The target is the calpain catalytic domain of the calpain-like protease palB from Emericella nidulans.

Target sequence: GFIFPPWKAEPSLTEFETGTNGDVLFTDKPDLHLSNLQRDIFAGWKRPHELLSGQVDDAGMPLNPVMTVSGNTDLVQDVLTDCSVVASLCATTSRSERGLDDTLLPIVYPCIHNSMKSDISPSGKYIFRFYFNGCFRKVVIDDRLPSSKTSRSLYMIDRNHRNFMWPALVEKAYLKLRGGYEFPGSNSGTDLWVLTGWIPEQVFLHSDEVTADQIWSDLFKSFHSGDVLLTIGTGKLTEREQKELGLVSEHDYAILDMKELKGRRQFLIKNPWAGTDAVYPALFADPGPFPNSPFLSPGTFWMDCEMVLQNFENLYLNWNP

Starting minibinder sequence: MEDSVFIVHYKSKLSNKDRVFIFLYINEKIKGISIPAKDFTDELLEELKKLSGGRVTETPYKF

Backbone model:
């Protein structure tokens, strides 16, 4: 397996220069594992400038990779099984975008000169600080990502900012820790602990001790004050249940918002899968005061707290330490 | 990396009850479990010590 040494000090900027290790770009070894399904469309490991080659922005200028973290983030997985990871990052970015302070993303080097904002690495070497196994640890990657023969993606993307590379690179670093791109996902509470250090708690929603009134009243203030991150998972669902509910079996979702108006208490929920449509009409037969609109990202929907408790299995809470 | 267990004692803001988060790094795999403190028995702690070769760290957490 890989070695992840304890964190000792900020990396020197020279670690990211092409000259420090010769004239060539940094290459991490061995390559991360892909599943059989992923290998069927795999077209080689490519760096961001290769992946974006030939693409242009709205002004017709070449679209260049950047490590920008900004608003209107729409993270999705495609040919990946790591929904817990993508949902976790959706929850953290949603918190920042609701007007709360700083992102909870892992610290990533290199940084822009004299700042804590991530920058593009000249050599393609990136260094992450994760918390696991008793201390902060150094996780090193190169920026080679699995390219696809098709329009399907083998790495996490921001649908609104395809040249923002931080989602794919944070994902790669975390997947290196979890055994590669074939990682089947886990519970998002544990993923968020490693990514943020926030204390995980899991609530079995079908427990006799859990009611909609209690969950809502206990979480509403903490969620809006920014003291808890919320994600939520389905249990086993039959094919019939999946179709009728518009939900995916054994799958993790992000909770982006909680709102109450006109006696309705609703969660805003995002399926992290690319191309996911809104919840099917039966769930929205009585949509309440927060209707789905053309401005919601695909896969994002409102659901009554009562329906959430009925149709999901586990609520994952990550508390501010 | 060697097998280890990291244990966090905290009070849930949801239930106002004491809870324990258990982070396991065993055979290069990660698993996290949160349980009520009443279920974190001396027997469980001894099993976690055996599983990790004695590499168990406990820390209190206060909100």
């Amino acid at each position: 397996g890989f070695i992840f040494p304890p964190w000792k000090a900020e990396p020197s900027l020279t670690e990211f220069e092409t000259g420090t290790n010769g004239d060539v770009l940094f290459t991490d070894k061995p390559d991360l594992h892909l599943s059989n399904l992923q290998r069927d469309i795999f077209a080689g490991w490519k760096r961001p400038h290769e992946l974006l080659s030939g693409q242009v922005d709205d002004a017709g200028m070449p679209l260049n990779p950047v490590m920008t973290v900004s608003g209107n983030t729409d993270l999705v997985q495609d040919v990946l099984t790591d929904c817990s990871v993508v949902a976790s990052l959706c929850a953290t970015t949603s918190r920042s975008e609701r007007g709360l302070d700083d992102t909870l993303l892992p610290i990533v080097y290199p940084c822009i000169h004299n700042s804590m904002k991530s920058d593009i690495s000249p050599s393609g070497k990136y260094i992450f600080r994760f918390y696991f196994n008793g201390c902060f640890r150094k996780v090193v990657i190169d920026d080679r990502l699995p390219s696809s023969k098709t329009s399907r993606s083998l790495y996490m993307i921001d649908r609104n900012h395809r040249n923002f590379m931080w989602p794919a690179l944070v994902e790669k670093a975390y997947l290196k820790l979890r055994g590669g791109y074939e990682f089947p996902g886990s519970n998002s509470g544990t993923d968020l602990w490693v990514l943020t250090g926030w204390i995980p708690e899991q609530v079995f929603l079908h427990s006799d001790e859990v009611t909609a009134d209690q969950i809502w009243s206990d979480l509403f203030k903490s969620f809006h004050s920014g003291d808890v991150l919320l994600t939520i998972g389905t249990g086993k669902l039959t094919e019939r249940e999946q179709k009728e509910l518009g939900l995916v079996s054994e799958h993790d979702y992000a909770i982006l918002d909680m709102k109450e108006l006109k006696g309705r208490r609703q969660f805003l929920i995002k399926n992290p899968w690319a191309g996911t449509d809104a919840v099917y009409p039966a769930l929205f037969a009585d949509p309440g005061p927060f209707p789905n609109s053309p401005f919601l990202s695909p896969g994002t929907f409102w659901m009554d707290c009562e329906m959430v408790l009925q149709n999901f299995e586990n609520l994952y809470l990550n508390w501010n330490p | 990396m060697e097998d280890s267990v990291f244990i966090v004692h905290y009070k849930s803001k949801l239930s106002n009850k004491d809870r324990v988060f258990i982070f396991l790094y065993i055979n290069e795999k990660i698993k996290g479990i949160s349980i009520p403190a009443k279920d974190f028995t001396d027997e469980l702690l001894e099993e976690l010590k055996k599983l990790s070769g004695g590499r168990v760290t406990e820390t209190p957490y206060k909100f």

All structures here are models, and every effect on binding is a computed estimate that no experiment has tested.

## S34D

The S34D mutation, in the binder's third strand, is predicted to be helpful. The serine only grazes target residues P200, E201 and Q202, whereas the aspartate rests against E201 and hydrogen bonds to the Q202 backbone. A carboxylate is a good hydrogen bond acceptor, which may help secure this strand. The variant becomes the template.

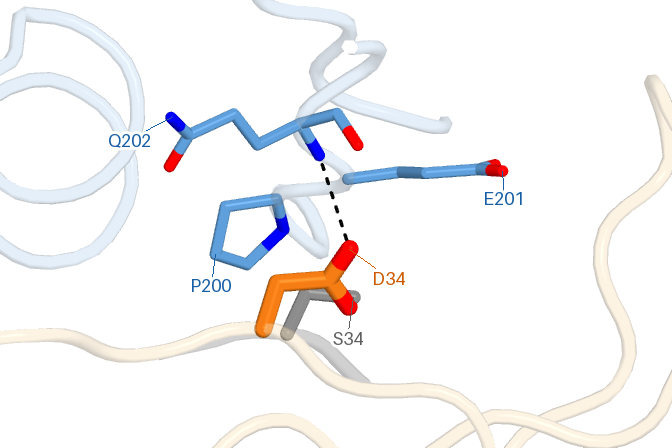
S34D near target P200, E201 and Q202, with the old side chain in gray, the new one in orange and target residues in blue. Here and below, any dashes link polar atoms that lie close in one sampled model; only those that persist from model to model count as bonds in the text.

## S12V

In the first strand, S12V is predicted to be very harmful. The serine hydrogen bonds to target E201, but the valine variant cannot be placed on the target with confidence, so its contacts are unknown. Valine lacks a hydroxyl and would plausibly leave a greasy group beside the carboxylate. S12 stays.

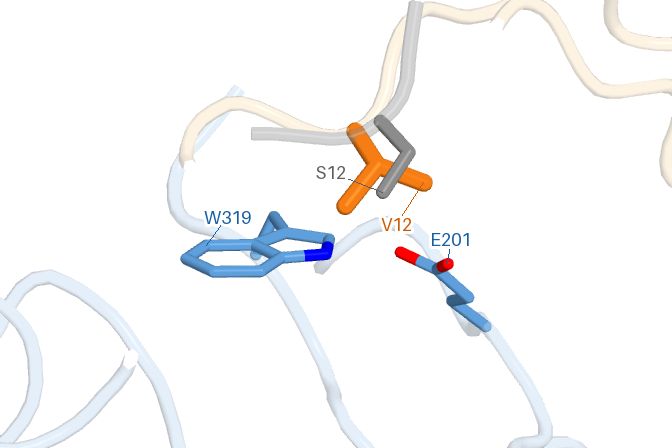
S12V overlaid on the template's pose, with target E201 and W319.

## F21M

Predictions mark F21M, in the second strand, as strongly harmful. The phenylalanine lies against target W193 and P200, and with methionine no reliable binding arrangement emerges. Tryptophan and proline both pair well with aromatic rings, and a flexible chain may be a poor substitute. The template keeps F21.

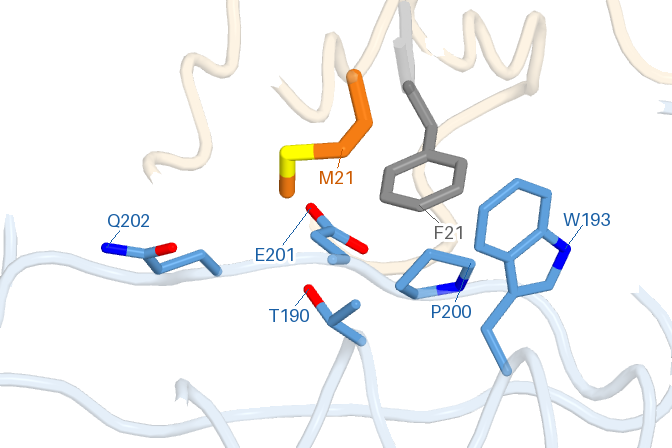
F21M with target T190, W193, P200, E201 and Q202.

## I30D

I30D, in the third strand, is expected to be highly harmful. The isoleucine nestles against target L177 and R178 and forms a backbone hydrogen bond to R178. Aspartate trades these contacts for a salt bridge with R178. Elsewhere, binder Y25 reaches target F132, while binder R19 loses its salt bridge to target E201. The new charge pair apparently cannot replace the nonpolar contact and backbone bond, and I30 is retained.

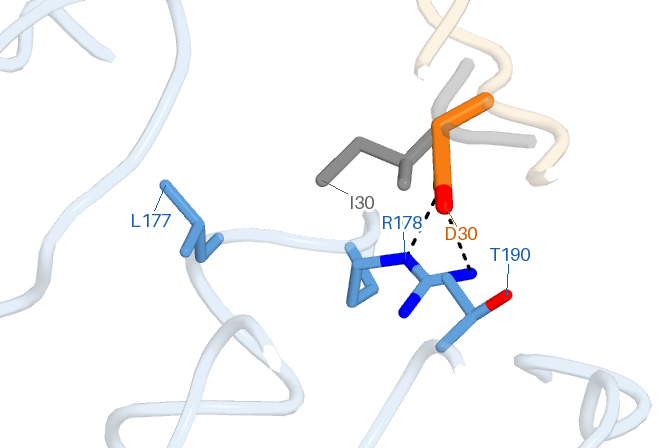
I30D beside target L177, R178 and T190.

## L14I

The loop mutation L14I is predicted to be harmful. Leucine contacts target D218, L219 and L317, and isoleucine keeps these and adds W319. However, the salt bridge from binder R19 to target E201 disappears. Branching closer to the backbone may shift the loop, though the local contacts alone do not explain the decline. The mutation is dropped.

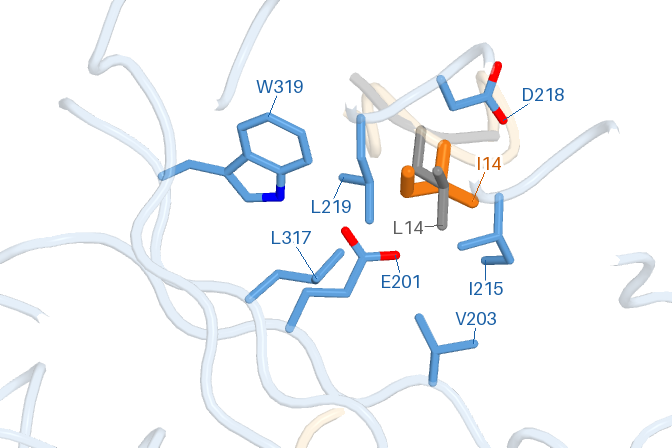
L14I among target residues including I215, D218, L219, L317 and W319.

## F21Y

Adding a hydroxyl through F21Y is predicted to be severely harmful. The ring still meets target W193 and P200 and gains a hydrogen bond to T190. Yet binder Y10 loses its contact with target I199 and its hydrogen bond to the P200 backbone, and binder R19 parts from target E201. Accommodating the hydroxyl may displace these neighbors, so phenylalanine remains.

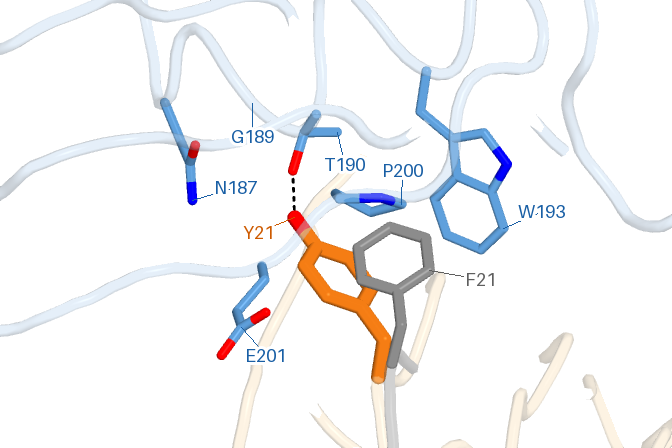
F21Y with surrounding target residues, including T190, W193 and P200.

## P60T

For P60T, in the fourth strand, the predicted effect is helpful. Neither residue touches the target consistently, so contacts do not account for the gain. Threonine favors strands and restores the backbone NH that proline lacks, which might steady the segment carrying binder Y61 and F63. The template now holds S34D and P60T.

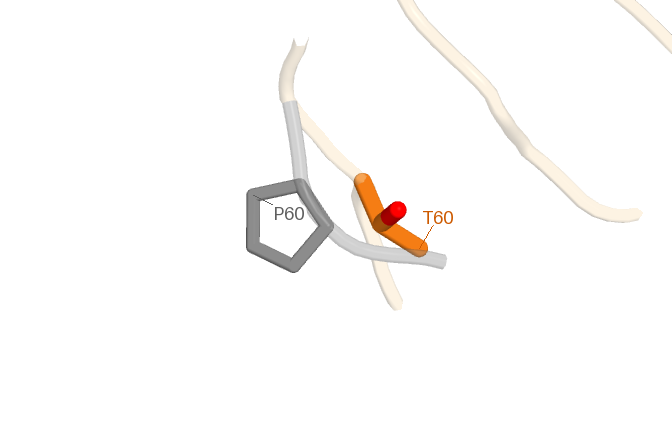
P60T, with no target residue near enough to be drawn.

## F63Y

At the binder's C-terminus, F63Y is computed to be harmful. Phenylalanine touches both I199 and W319 of the target, while tyrosine retains only W319. The hydroxyl may draw the ring away from the nonpolar I199 side chain. This variant is set aside.

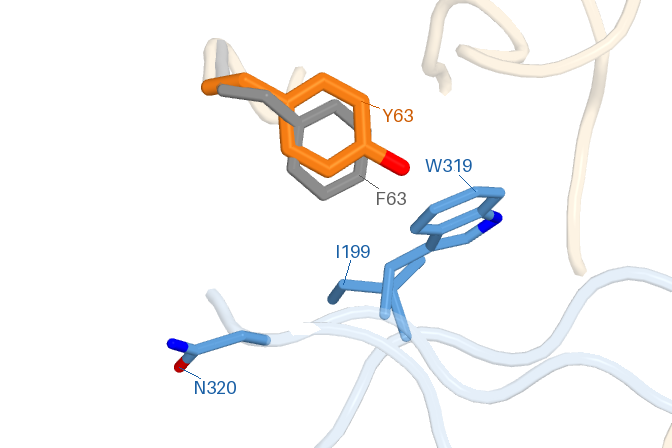
F63Y next to target I199, W319 and N320.

## F23Y

The second-strand mutation F23Y is predicted to be very harmful. Phenylalanine sits among target F132, W193 and V194, and tyrosine keeps these neighbors while also touching N133, without a hydrogen bond. Placing an unpaired hydroxyl in such hydrophobic surroundings is a likely cost, even though no contact is lost. F23 is kept.

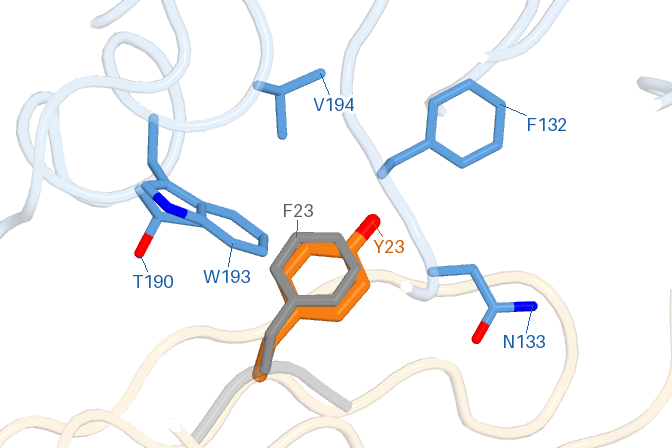
F23Y with target F132, N133, T190, W193 and V194.

## F63W

F63W is predicted to be harmless, with no clear benefit. Like phenylalanine, tryptophan contacts both target I199 and W319. Together with the tyrosine variant, this suggests that the site has room for a larger ring provided it still covers I199. The template is unchanged.

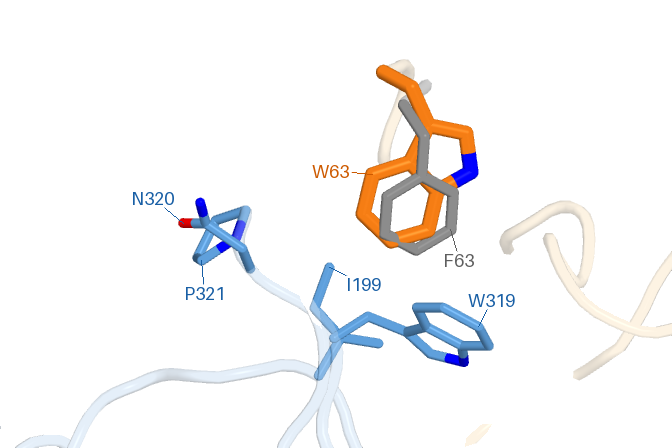
F63W alongside target I199, W319, N320 and P321.

## R19F

A strongly harmful effect is predicted for R19F, in the second strand. Arginine lies along target E201, with which it forms a salt bridge in some of the models. Phenylalanine hardly reaches E201, and binder L14 loses contact with target I215. A long, positive side chain probably suits this acidic spot better than a neutral ring, and R19 stays.

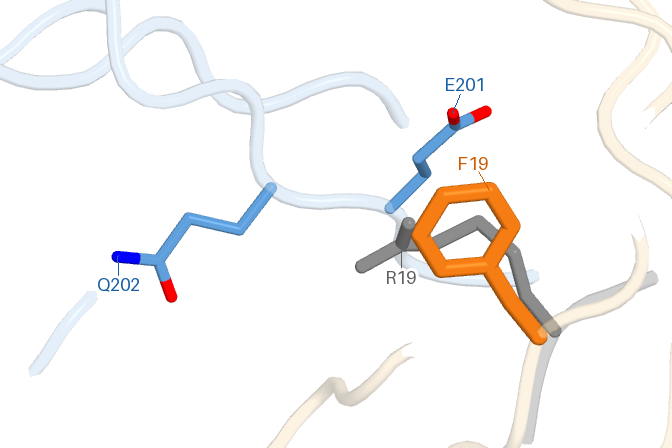
R19F near target E201 and Q202.

## Y61F

Removing a hydroxyl from the fourth strand with Y61F is expected to be harmless, leaving predicted binding about level. Both rings rest against target I199 and P321, so the tyrosine hydroxyl appears to add little in this template. The mutation is not carried forward.

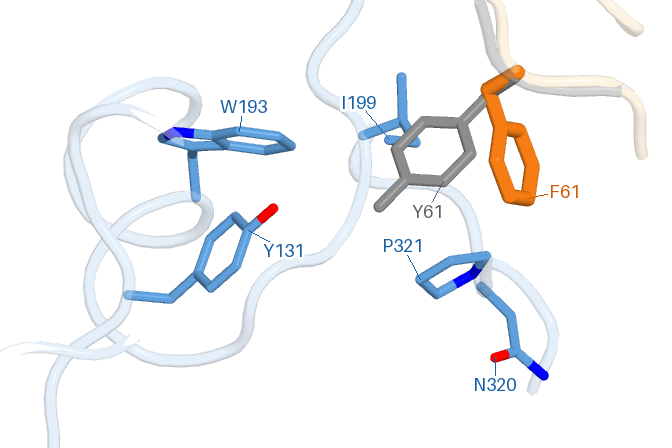
Y61F with target Y131, W193, I199, N320 and P321.

## I30D revisited

On the template that now includes P60T, I30D is again predicted to be highly harmful. This time the aspartate leaves target L177 and R178 altogether and hydrogen bonds to S186 in an altered pose. Binder F6 and D34 gain contacts with target F132 and Q202, respectively. Meanwhile, binder M1 separates from target F4, binder R19 from target E201, and binder Y10 loses its bond to the target P200 backbone. Both aspartate variants suggest that isoleucine anchors this edge of the interface, and it is retained.

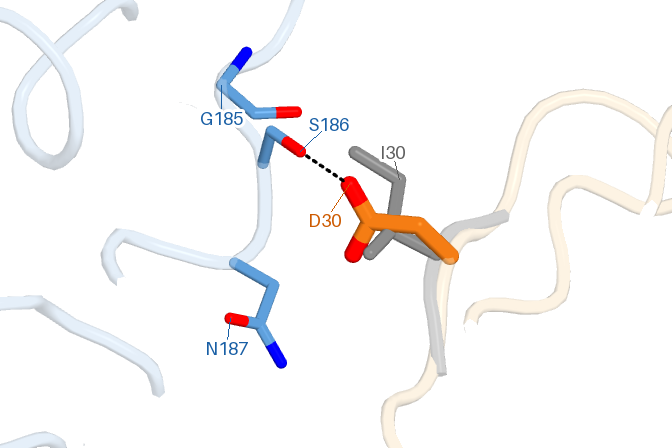
I30D near target G185, S186 and N187, with the previous binder overlaid on the new pose.

## F21L

The aliphatic replacement F21L is predicted to be severely harmful. Leucine still touches target W193 and P200, but binder Y10 loses target I199 and its hydrogen bond to the P200 backbone, and binder L14 loses target I215. Since methionine, tyrosine and leucine all fare poorly, the site seems to need the particular shape of an unsubstituted phenyl ring. F21 remains.

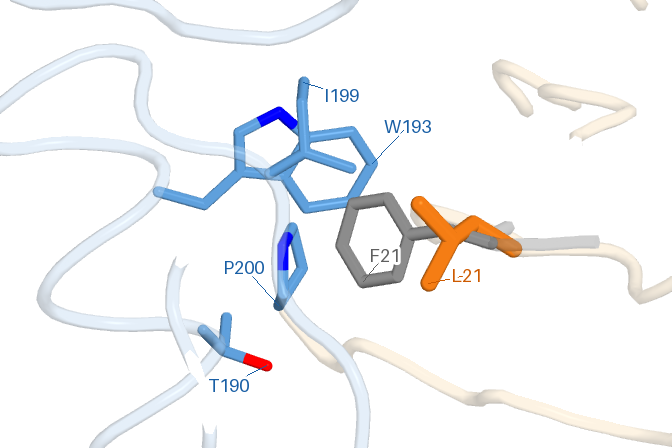
F21L beside target T190, W193, I199 and P200.

## Y61H

Y61H is predicted to be helpful. Histidine preserves the contacts with target I199 and P321 and adds a hydrogen bond to the P321 backbone. Tyrosine makes such a bond in the starting design but not in the current template, and phenylalanine cannot supply one from its side chain. The smaller imidazole may position a donor more favorably while still offering a flat ring. Y61H joins S34D and P60T in the template.

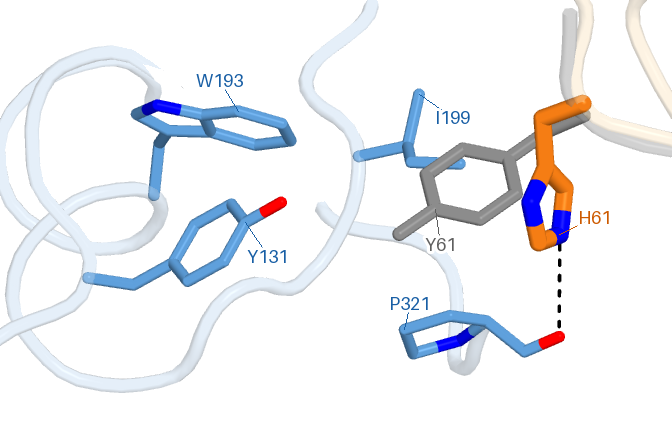
Y61H with target Y131, W193, I199 and P321.

## D34S

The reversion D34S is computed to be harmless, making little difference either way. Serine stays against target E201 but gives up the hydrogen bond to the Q202 backbone. Binder Y10 also loses contact with target E201, and binder K17 loses a salt bridge to target E209. The earlier benefit of aspartate may therefore depend on the surrounding sequence. With no gain from reverting, the template keeps D34.

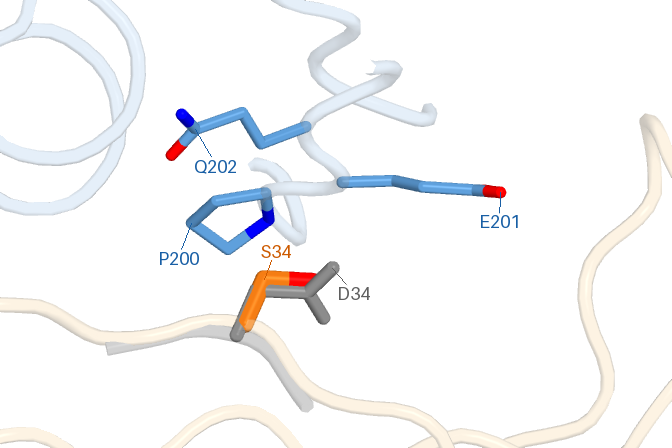
D34S near target P200, E201 and Q202.

## F6K

In the first strand, F6K is predicted to be harmless, with essentially no change. Phenylalanine lies against target G134 and W193, whereas lysine only brushes Y131 and W193. The ring's contacts thus seem dispensable, unlike those of binder F21. The mutation is not adopted.

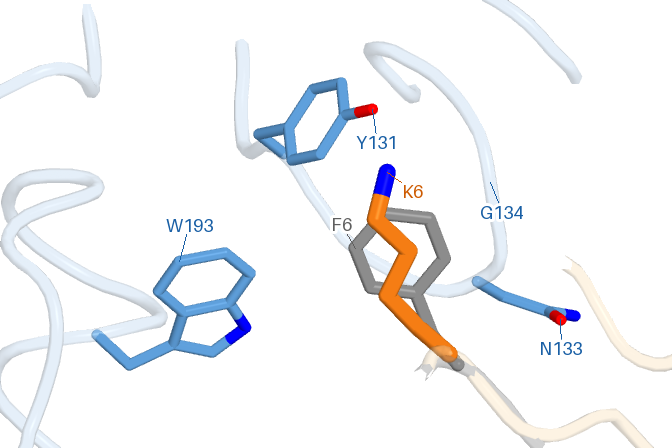
F6K with target Y131, N133, G134 and W193.

## Final design and target preferences

The best design overall carries S34D, P60T and Y61H. It is predicted to bind far better than the starting design, and its interface is modeled with confidence.

Final sequence: MEDSVFIVHYKSKLSNKDRVFIFLYINEKIKGIDIPAKDFTDELLEELKKLSGGRVTETTHKF

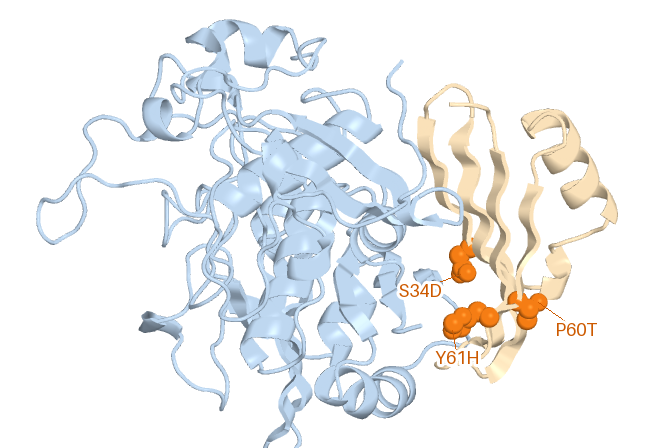
The final complex, with the target in pale blue, the binder in pale orange and the side chains changed from the start as orange spheres.

The predictions favor phenylalanine at binder positions 21 and 23, covering the hydrophobic surface formed by target F132, W193, V194 and P200. On either side, they favor binder I30 against target L177 and R178, and binder L14 against target I215, D218, L219 and L317. Around target E201, they favor polar partners: a small hydroxyl at binder position 12 and arginine at 19. Binder Y10, never itself mutated, touches target I199 and bonds to the P200 backbone, and it loses that bond in several of the poorest variants.

Near the target's C-terminus, the models prefer histidine at binder position 61, bonding to the backbone of target P321, and phenylalanine or tryptophan at 63, spanning target I199 and W319. Threonine is preferred to proline at binder position 60 despite making no steady contact. Aspartate at 34 is a less certain advantage, and position 6 tolerates lysine.

The predictions argue against tyrosine at binder positions 21, 23 and 63, methionine or leucine at 21, aspartate at 30, isoleucine at 14, and nonpolar replacements at 12 and 19. In these models, a new hydrogen bond or salt bridge does not pay when it comes at the expense of established contacts.